Q: A tyrosine on a strand marks this site, with a threonine-bearing loop and a short helix nearby. The target is a NUDIX domain-containing protein, possibly just one domain of it: MDKIHFIARAYIRDEDYILIADTGTHLFLPGGHVKYKESMHSALLRELREEMMVTDLKIGNFIGVVENIWGNSGNPFHEFCAVFQVASNNFLKSREIKSKEAHLKFYWTKFNQLEKLGFLPKGIYSLLKQYEKISQPSFLSLI

The starting design is a 72-residue minibinder: SREERRKKVENFINLIERMKDVLEELIESPEASKEEIETHGKMLRDRLERFDDFIETLSLDEYDEFVPEKYR

Backbone model:
Amino acid sequence: MDKIHFIARAYIRDEDYILIADTGTHLFLPGGHVKYKESMHSALLRELREEMMVTDLKIGNFIGVVENIWGNSGNPFHEFCAVFQVASNNFLKSREIKSKEAHLKFYWTKFNQLEKLGFLPKGIYSLLKQYEKISQPSFLSLI
Amino acid sequence: SREERRKKVENFINLIERMKDVLEELIESPEASKEEIETHGKMLRDRLERFDDFIETLSLDEYDEFVPEKYR
């Protein structure tokens, strides 16, 4: 069955550092799928609480939307991704964010390294850079 | 499926190579901090460990076909 995956992702910064999620094969912003009858904000908070050892999460500004199709040709992944700022007193580049899920790890890395690391989808880096320049949400289609 | 496992090997290798490139650039940079280098070192080591774990799940035929000699 063909479907569109609705994803909420967190833009988490400490100065020039950004928090990224690592599944072993892919690097992406923390977050995950939005469930039926669930708001983007509720989904993002739920996903982050399930994934990381942080309890004082606060959703901030809306950064924008990326739409994309990626993955292998036999089973493409069609996604609609909304990105939000997320804050916590525990989001400090000196502090490791422990994962609650064995296959998932979190790292603080320099924001300017995202493109070289092959961060997915590639367009998220462009979306984030634009927000840093103009402080306004934008829509990015990679389809 | 067999094709999914092939692609996963490719994804691991691609990410390993990008992380190596970033780490090498950081080590050579006078402006890179110790913490930055340590973080990327940890990322690369974790990647290599996960790659090793994954290729151990492959059949002998899959291993011989999917895993380049360089990574054995």

How do they meet?

A: A model predicts every structure and binding outcome here; nothing is measured in an assay. Binder helix 1 lies against the target's loop around Thr25 and its helix residues Lys116 and Leu117. Helix 2 runs along the target's Lys105, Tyr107 and Lys110 and reaches Asp22. Every substitution is in the binder, and each mutant is compared with the working design, the best so far.

Q: What do p.Lys7Gln and p.Asn11Asp do in helix 1?

A: Computed binding goes up, making this the working design. Asp11 keeps the asparagine's contact with target Thr25 and adds His26, beside which a carboxylate may sit well. Position 7 has no steady contact either way, though its share of the gain cannot be separated.

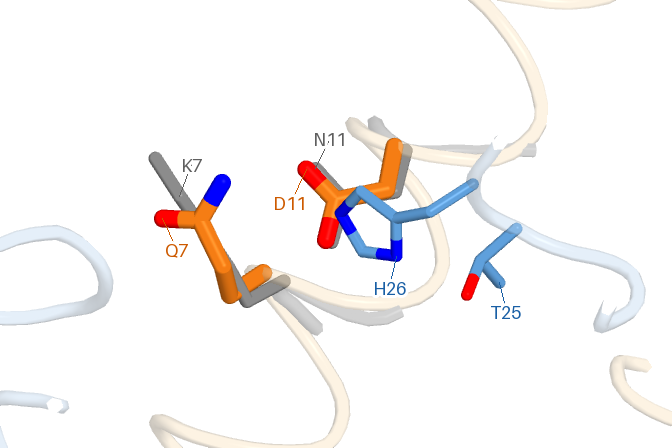
Substitutions p.Asn11Asp and p.Lys7Gln with target Thr25 and His26, showing old side chains in gray, new ones in orange and target residues in blue. Here and below, any dashes link polar atoms that lie close in one sampled model; the discussion ignores those that don't recur across predictions.

Q: And p.Arg18Trp with p.Arg50Asp, one in each helix?

A: The calculation disfavors them. Trp18 packs against the target but lacks the arginine's hydrogen bond to the Leu117 backbone. Asp50 gives up backbone bonds to target Thr23 and His103. It forms a salt bridge with target Lys105, but binder Asp46 loses its own, so the pairing merely moves.

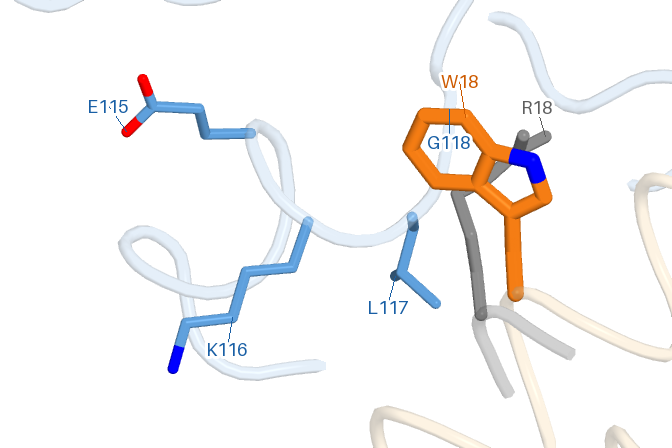
Substitution p.Arg18Trp with target Lys116, Leu117 and Gly118.

Q: What about p.Leu15Asp with p.Met43Val?

A: The predicted loss is large, and the model cannot place the binder reliably. Leu15 had rested against target Thr25 and Leu27, and Met43 against Tyr107 and Leu117. A charge at one position and a shorter side chain at the other plausibly undo this hydrophobic packing.

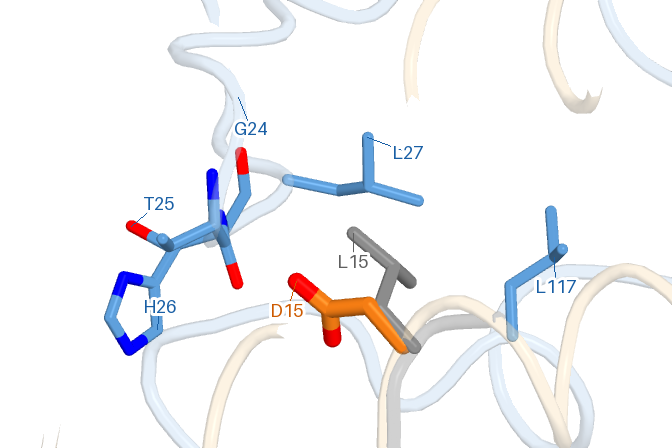
Substitution p.Leu15Asp, overlaid on the earlier pose, with target Thr25, Leu27 and Leu117.

Q: How do the conservative p.Leu15Ile and p.Arg18Lys fare?

A: Computed binding drops sharply. Ile15 only grazes target Thr25 and Leu27, while Lys18 packs without bonding to the Leu117 backbone. Binder Asp11 also loses its loop contacts. Isoleucine branches closer to the backbone than leucine, so shape may matter as well as hydrophobicity.

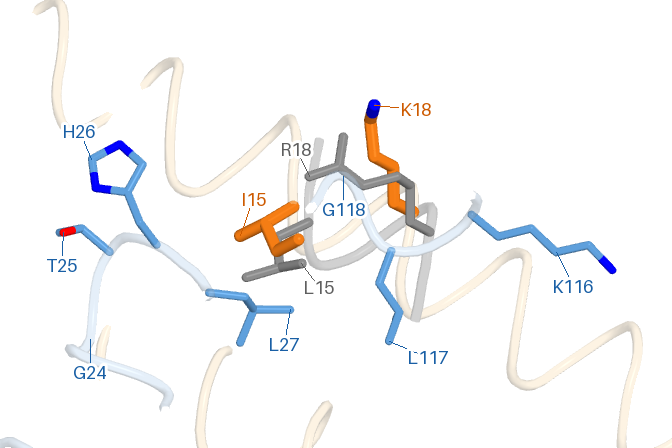
Substitutions p.Arg18Lys and p.Leu15Ile with target Thr25, Leu27 and Leu117.

Q: What happens with p.Lys8Tyr and p.Glu36Tyr?

A: The modelled interface deteriorates badly. Tyr8 touches target Thr25 as the lysine did. In helix 2, Tyr36 trades a salt bridge with target Lys110 for hydrogen bonds to Thr109 and the Lys110 backbone. The lost charge pairing may be costly, but binder Arg18 also loses its backbone bond.

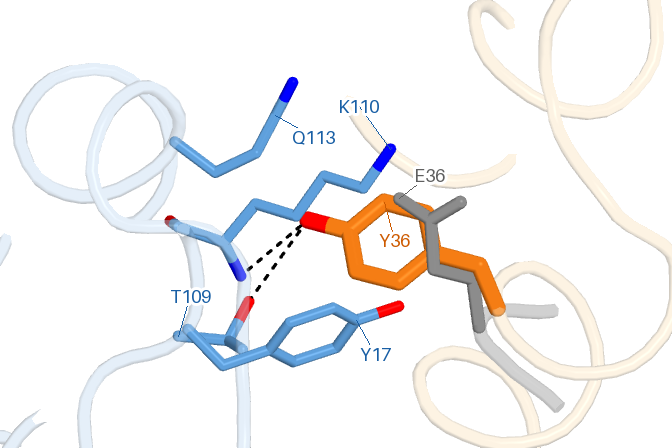
Substitution p.Glu36Tyr with target Tyr17, Thr109 and Lys110.

Q: And p.Glu4Thr with p.Thr39Tyr?

A: They are expected to reduce affinity. Position 4 loses only a faint contact with target Asn72. Tyr39 keeps the threonine's packing on target Tyr107 and adds packing and a backbone bond at Trp108, while binder Arg50 leaves target Gly24. These contacts do not clearly explain the loss.

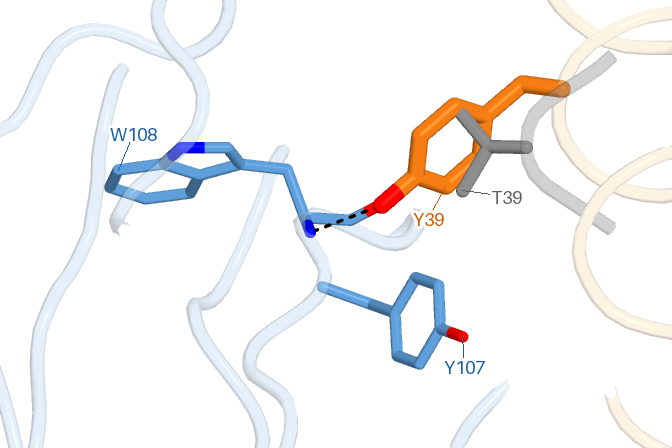
Substitution p.Thr39Tyr with target Tyr107 and Trp108.

Q: What of p.Glu4Ser with p.Asp11Thr?

A: Computed binding goes down. Ser4 makes no lasting contact, and Thr11 retains target His26 but lets go of Thr25, as does binder Leu15. Binder Arg18 shifts its backbone bond from target Leu117 to Lys116. Helix 1 may sit less snugly on the loop.

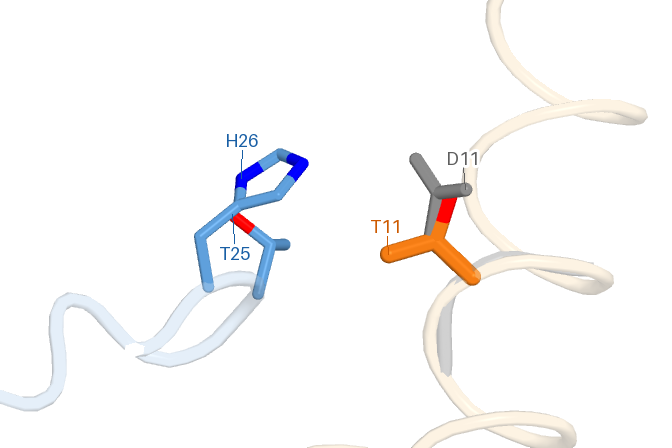
Substitution p.Asp11Thr with target Thr25 and His26.

Q: In helix 2, what do p.Asp46Glu and p.Arg47Ile give?

A: A large predicted loss, with no dependable binding arrangement. Asp46 had paired with target Lys105 and hydrogen-bonded to Tyr107; Arg47 had paired with Asp22 and bonded to the Gly24 backbone. Glutamate alters the reach and isoleucine offers no polar group, so either could disrupt this network.

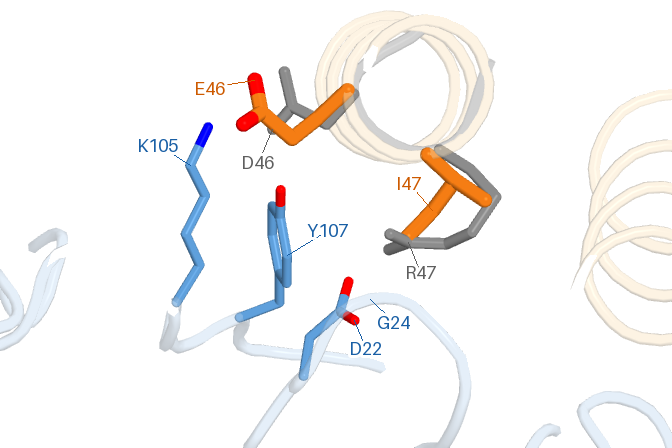
Substitutions p.Arg47Ile and p.Asp46Glu, overlaid on the earlier pose, with target Asp22, Gly24, Lys105 and Tyr107.

Q: How about p.Leu15Phe with p.His40Asn?

A: The calculation strongly disfavors the pair. Phe15 keeps target Thr25 but loses Leu27, which binder Met19 also leaves, although Met43 picks it up. Asn40 lacks the histidine's hydrogen bond to target Thr109. The ring may fit poorly, and the asparagine may be too short.

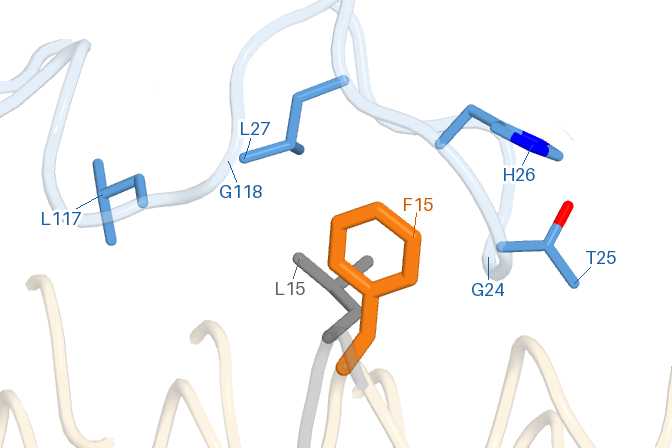
Substitution p.Leu15Phe with target Thr25, Leu27 and Leu117.

Q: And p.Asp11Glu with p.Arg50Leu?

A: The modelled interface deteriorates. Glu11 preserves the contacts with target Thr25 and His26, but Leu50 merely brushes Gly24 and cannot bond to the Thr23 and His103 backbones. That makes position 50 the likelier cause.

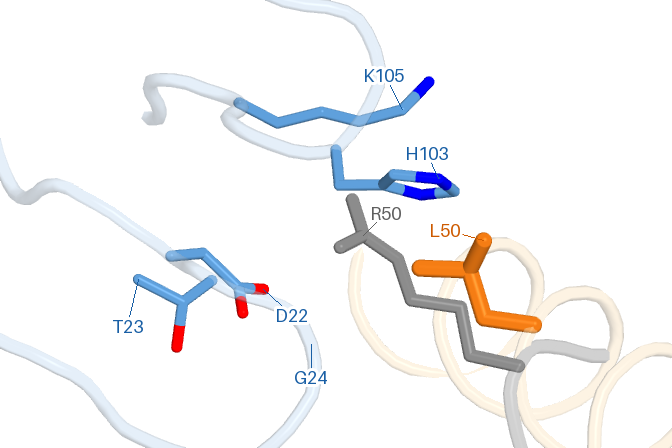
Substitution p.Arg50Leu with target Thr23, Gly24 and His103.

Q: What comes of p.Met19Gln in helix 1 and p.Lys42Arg in helix 2?

A: A predicted gain, and both enter the working design. Gln19 gives up the methionine's packing on target Leu27 and just skims Leu117, while Arg42 touches target Tyr107 less than the lysine did. Binder Arg18 moves its backbone bond to target Lys116. The contacts leave this gain unexplained.

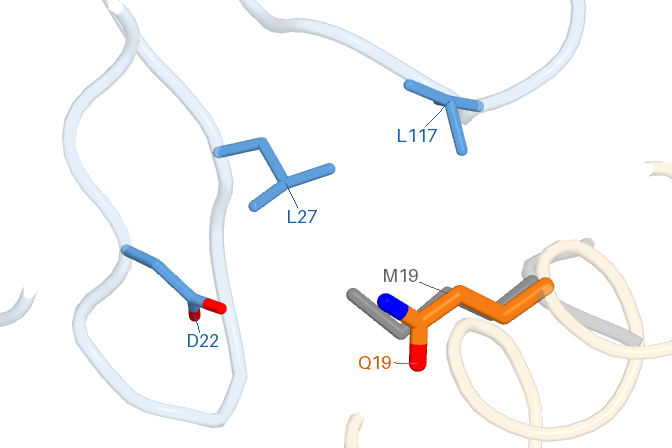
Substitution p.Met19Gln with target Asp22, Leu27 and Leu117.

Q: What about p.Arg18Trp with p.Arg50Tyr?

A: Computed binding is about level, so the working design stays. Trp18 keeps the backbone bond to target Lys116. Tyr50 replaces the arginine's backbone bonds with packing on target Gly24 and His103 and a hydrogen bond to His103. Gains may offset losses elsewhere, including binder Val22's packing and Glu36's salt bridge.

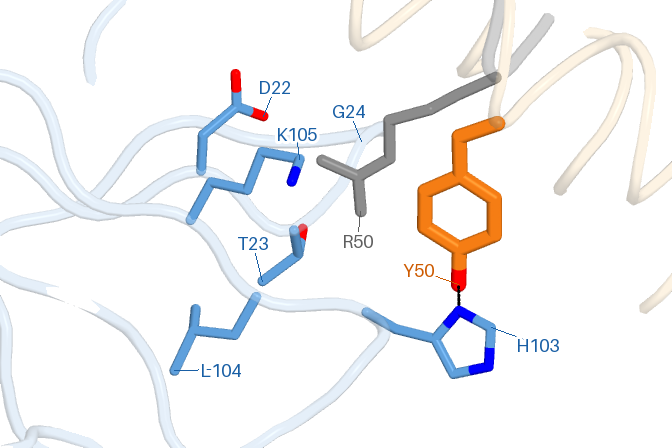
Substitution p.Arg50Tyr with target Thr23, Gly24 and His103.

Q: And p.Thr39Tyr with p.Arg50Asn?

A: These are expected to reduce affinity greatly. Tyr39 again packs on target Tyr107 and Trp108 and bonds to the latter's backbone. Asn50 loses steady contact altogether, probably being too short to reach the target's Thr23 and His103.

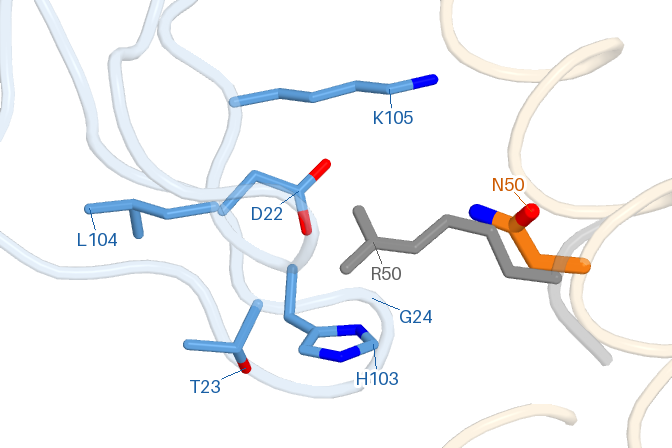
Substitution p.Arg50Asn with target Thr23, Gly24 and His103.

Q: In helix 1, what do p.Phe12Glu and p.Leu15Ser do?

A: Computed binding falls steeply, and the binder's placement becomes uncertain. Phe12 had covered target Gly24 and Thr25, and Leu15 had covered Thr25 and His26. An acid and a small polar residue presumably leave too little nonpolar surface against the loop.

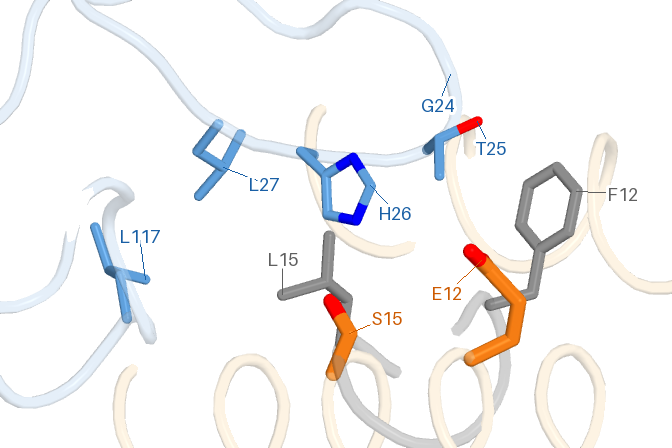
Substitutions p.Leu15Ser and p.Phe12Glu, overlaid on the earlier pose, with target Gly24, Thr25 and His26.

Q: What about p.Asp46Asn with p.Arg47Asn?

A: The modelled interface improves, and this becomes the working design. Both salt bridges go, yet Asn46 packs on target Lys105 and still bonds to Tyr107, while Asn47 bonds to target Asp22 and packs on Gly24. Binder Gln19 now bonds to Asp22 too, and Arg18 returns to the target's Leu117 backbone. Well-placed neutral amides seem able to replace charges here.

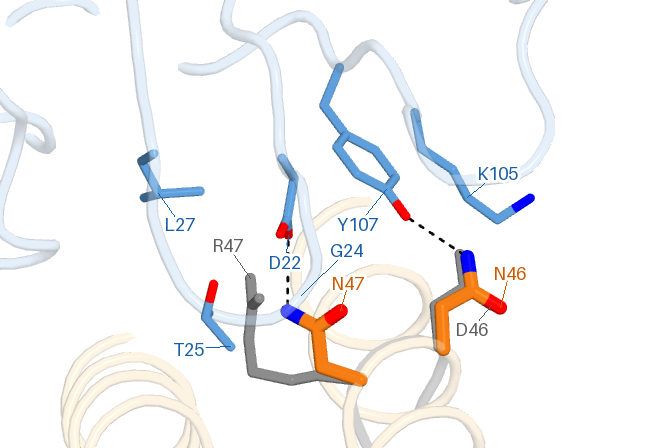
Substitutions p.Arg47Asn and p.Asp46Asn with target Asp22, Gly24, Lys105 and Tyr107.

Q: And p.Asp11Ala with p.Phe12Leu?

A: The predicted loss is large. Ala11 loses target His26 and Leu12 loses Thr25, while binder Leu15 and Arg18 also give up contacts. The smaller side chains probably cover the loop less fully.

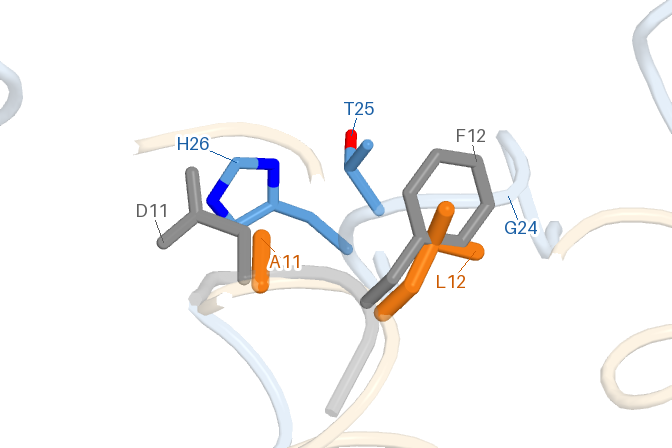
Substitutions p.Asp11Ala and p.Phe12Leu with target Gly24, Thr25 and His26.

Q: Which design is best overall?

A: The one carrying p.Lys7Gln, p.Asn11Asp, p.Met19Gln, p.Lys42Arg, p.Asp46Asn and p.Arg47Asn. Its computed binding is far above the starting design's, and its interface is confidently modelled. Its sequence is: SREERRQKVEDFINLIERQKDVLEELIESPEASKEEIETHGRMLRNNLERFDDFIETLSLDEYDEFVPEKYR

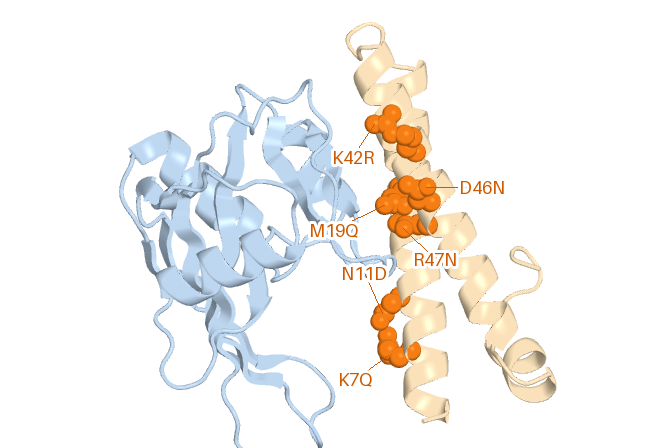
The final complex, with the target pale blue, the binder pale orange and side chains that differ from the start as orange spheres.

Q: What does this target want from a binder?

A: Since substitutions come in pairs, single-position preferences are inferences. In helix 1, the predictions favor Asp11, aromatic Phe12 and aliphatic Leu15 covering the target's loop from Gly24 to Leu27. Binder Arg18 bonds to the backbone at target Leu117, with Val22 packing nearby and Glu25 pairing with target Lys116.

In helix 2, they favor acidic Glu36 opposite target Lys110, His40 bonding to target Thr109, and Met43 against target Tyr107. Around the target's Asp22, Lys105 and Tyr107, they favor amides at binder positions 19, 46 and 47. Position 50 appears to need a long hydrogen-bonding side chain that reaches target His103: arginine, or possibly tyrosine.

The predictions argue against replacing Leu15, even with isoleucine, and against losing the ring at 12, placing isoleucine at 47 or shortening residue 50. Tyrosines at 36 and 39 add contacts but appear only in disfavored mutants, so extra contacts alone are a poor guide.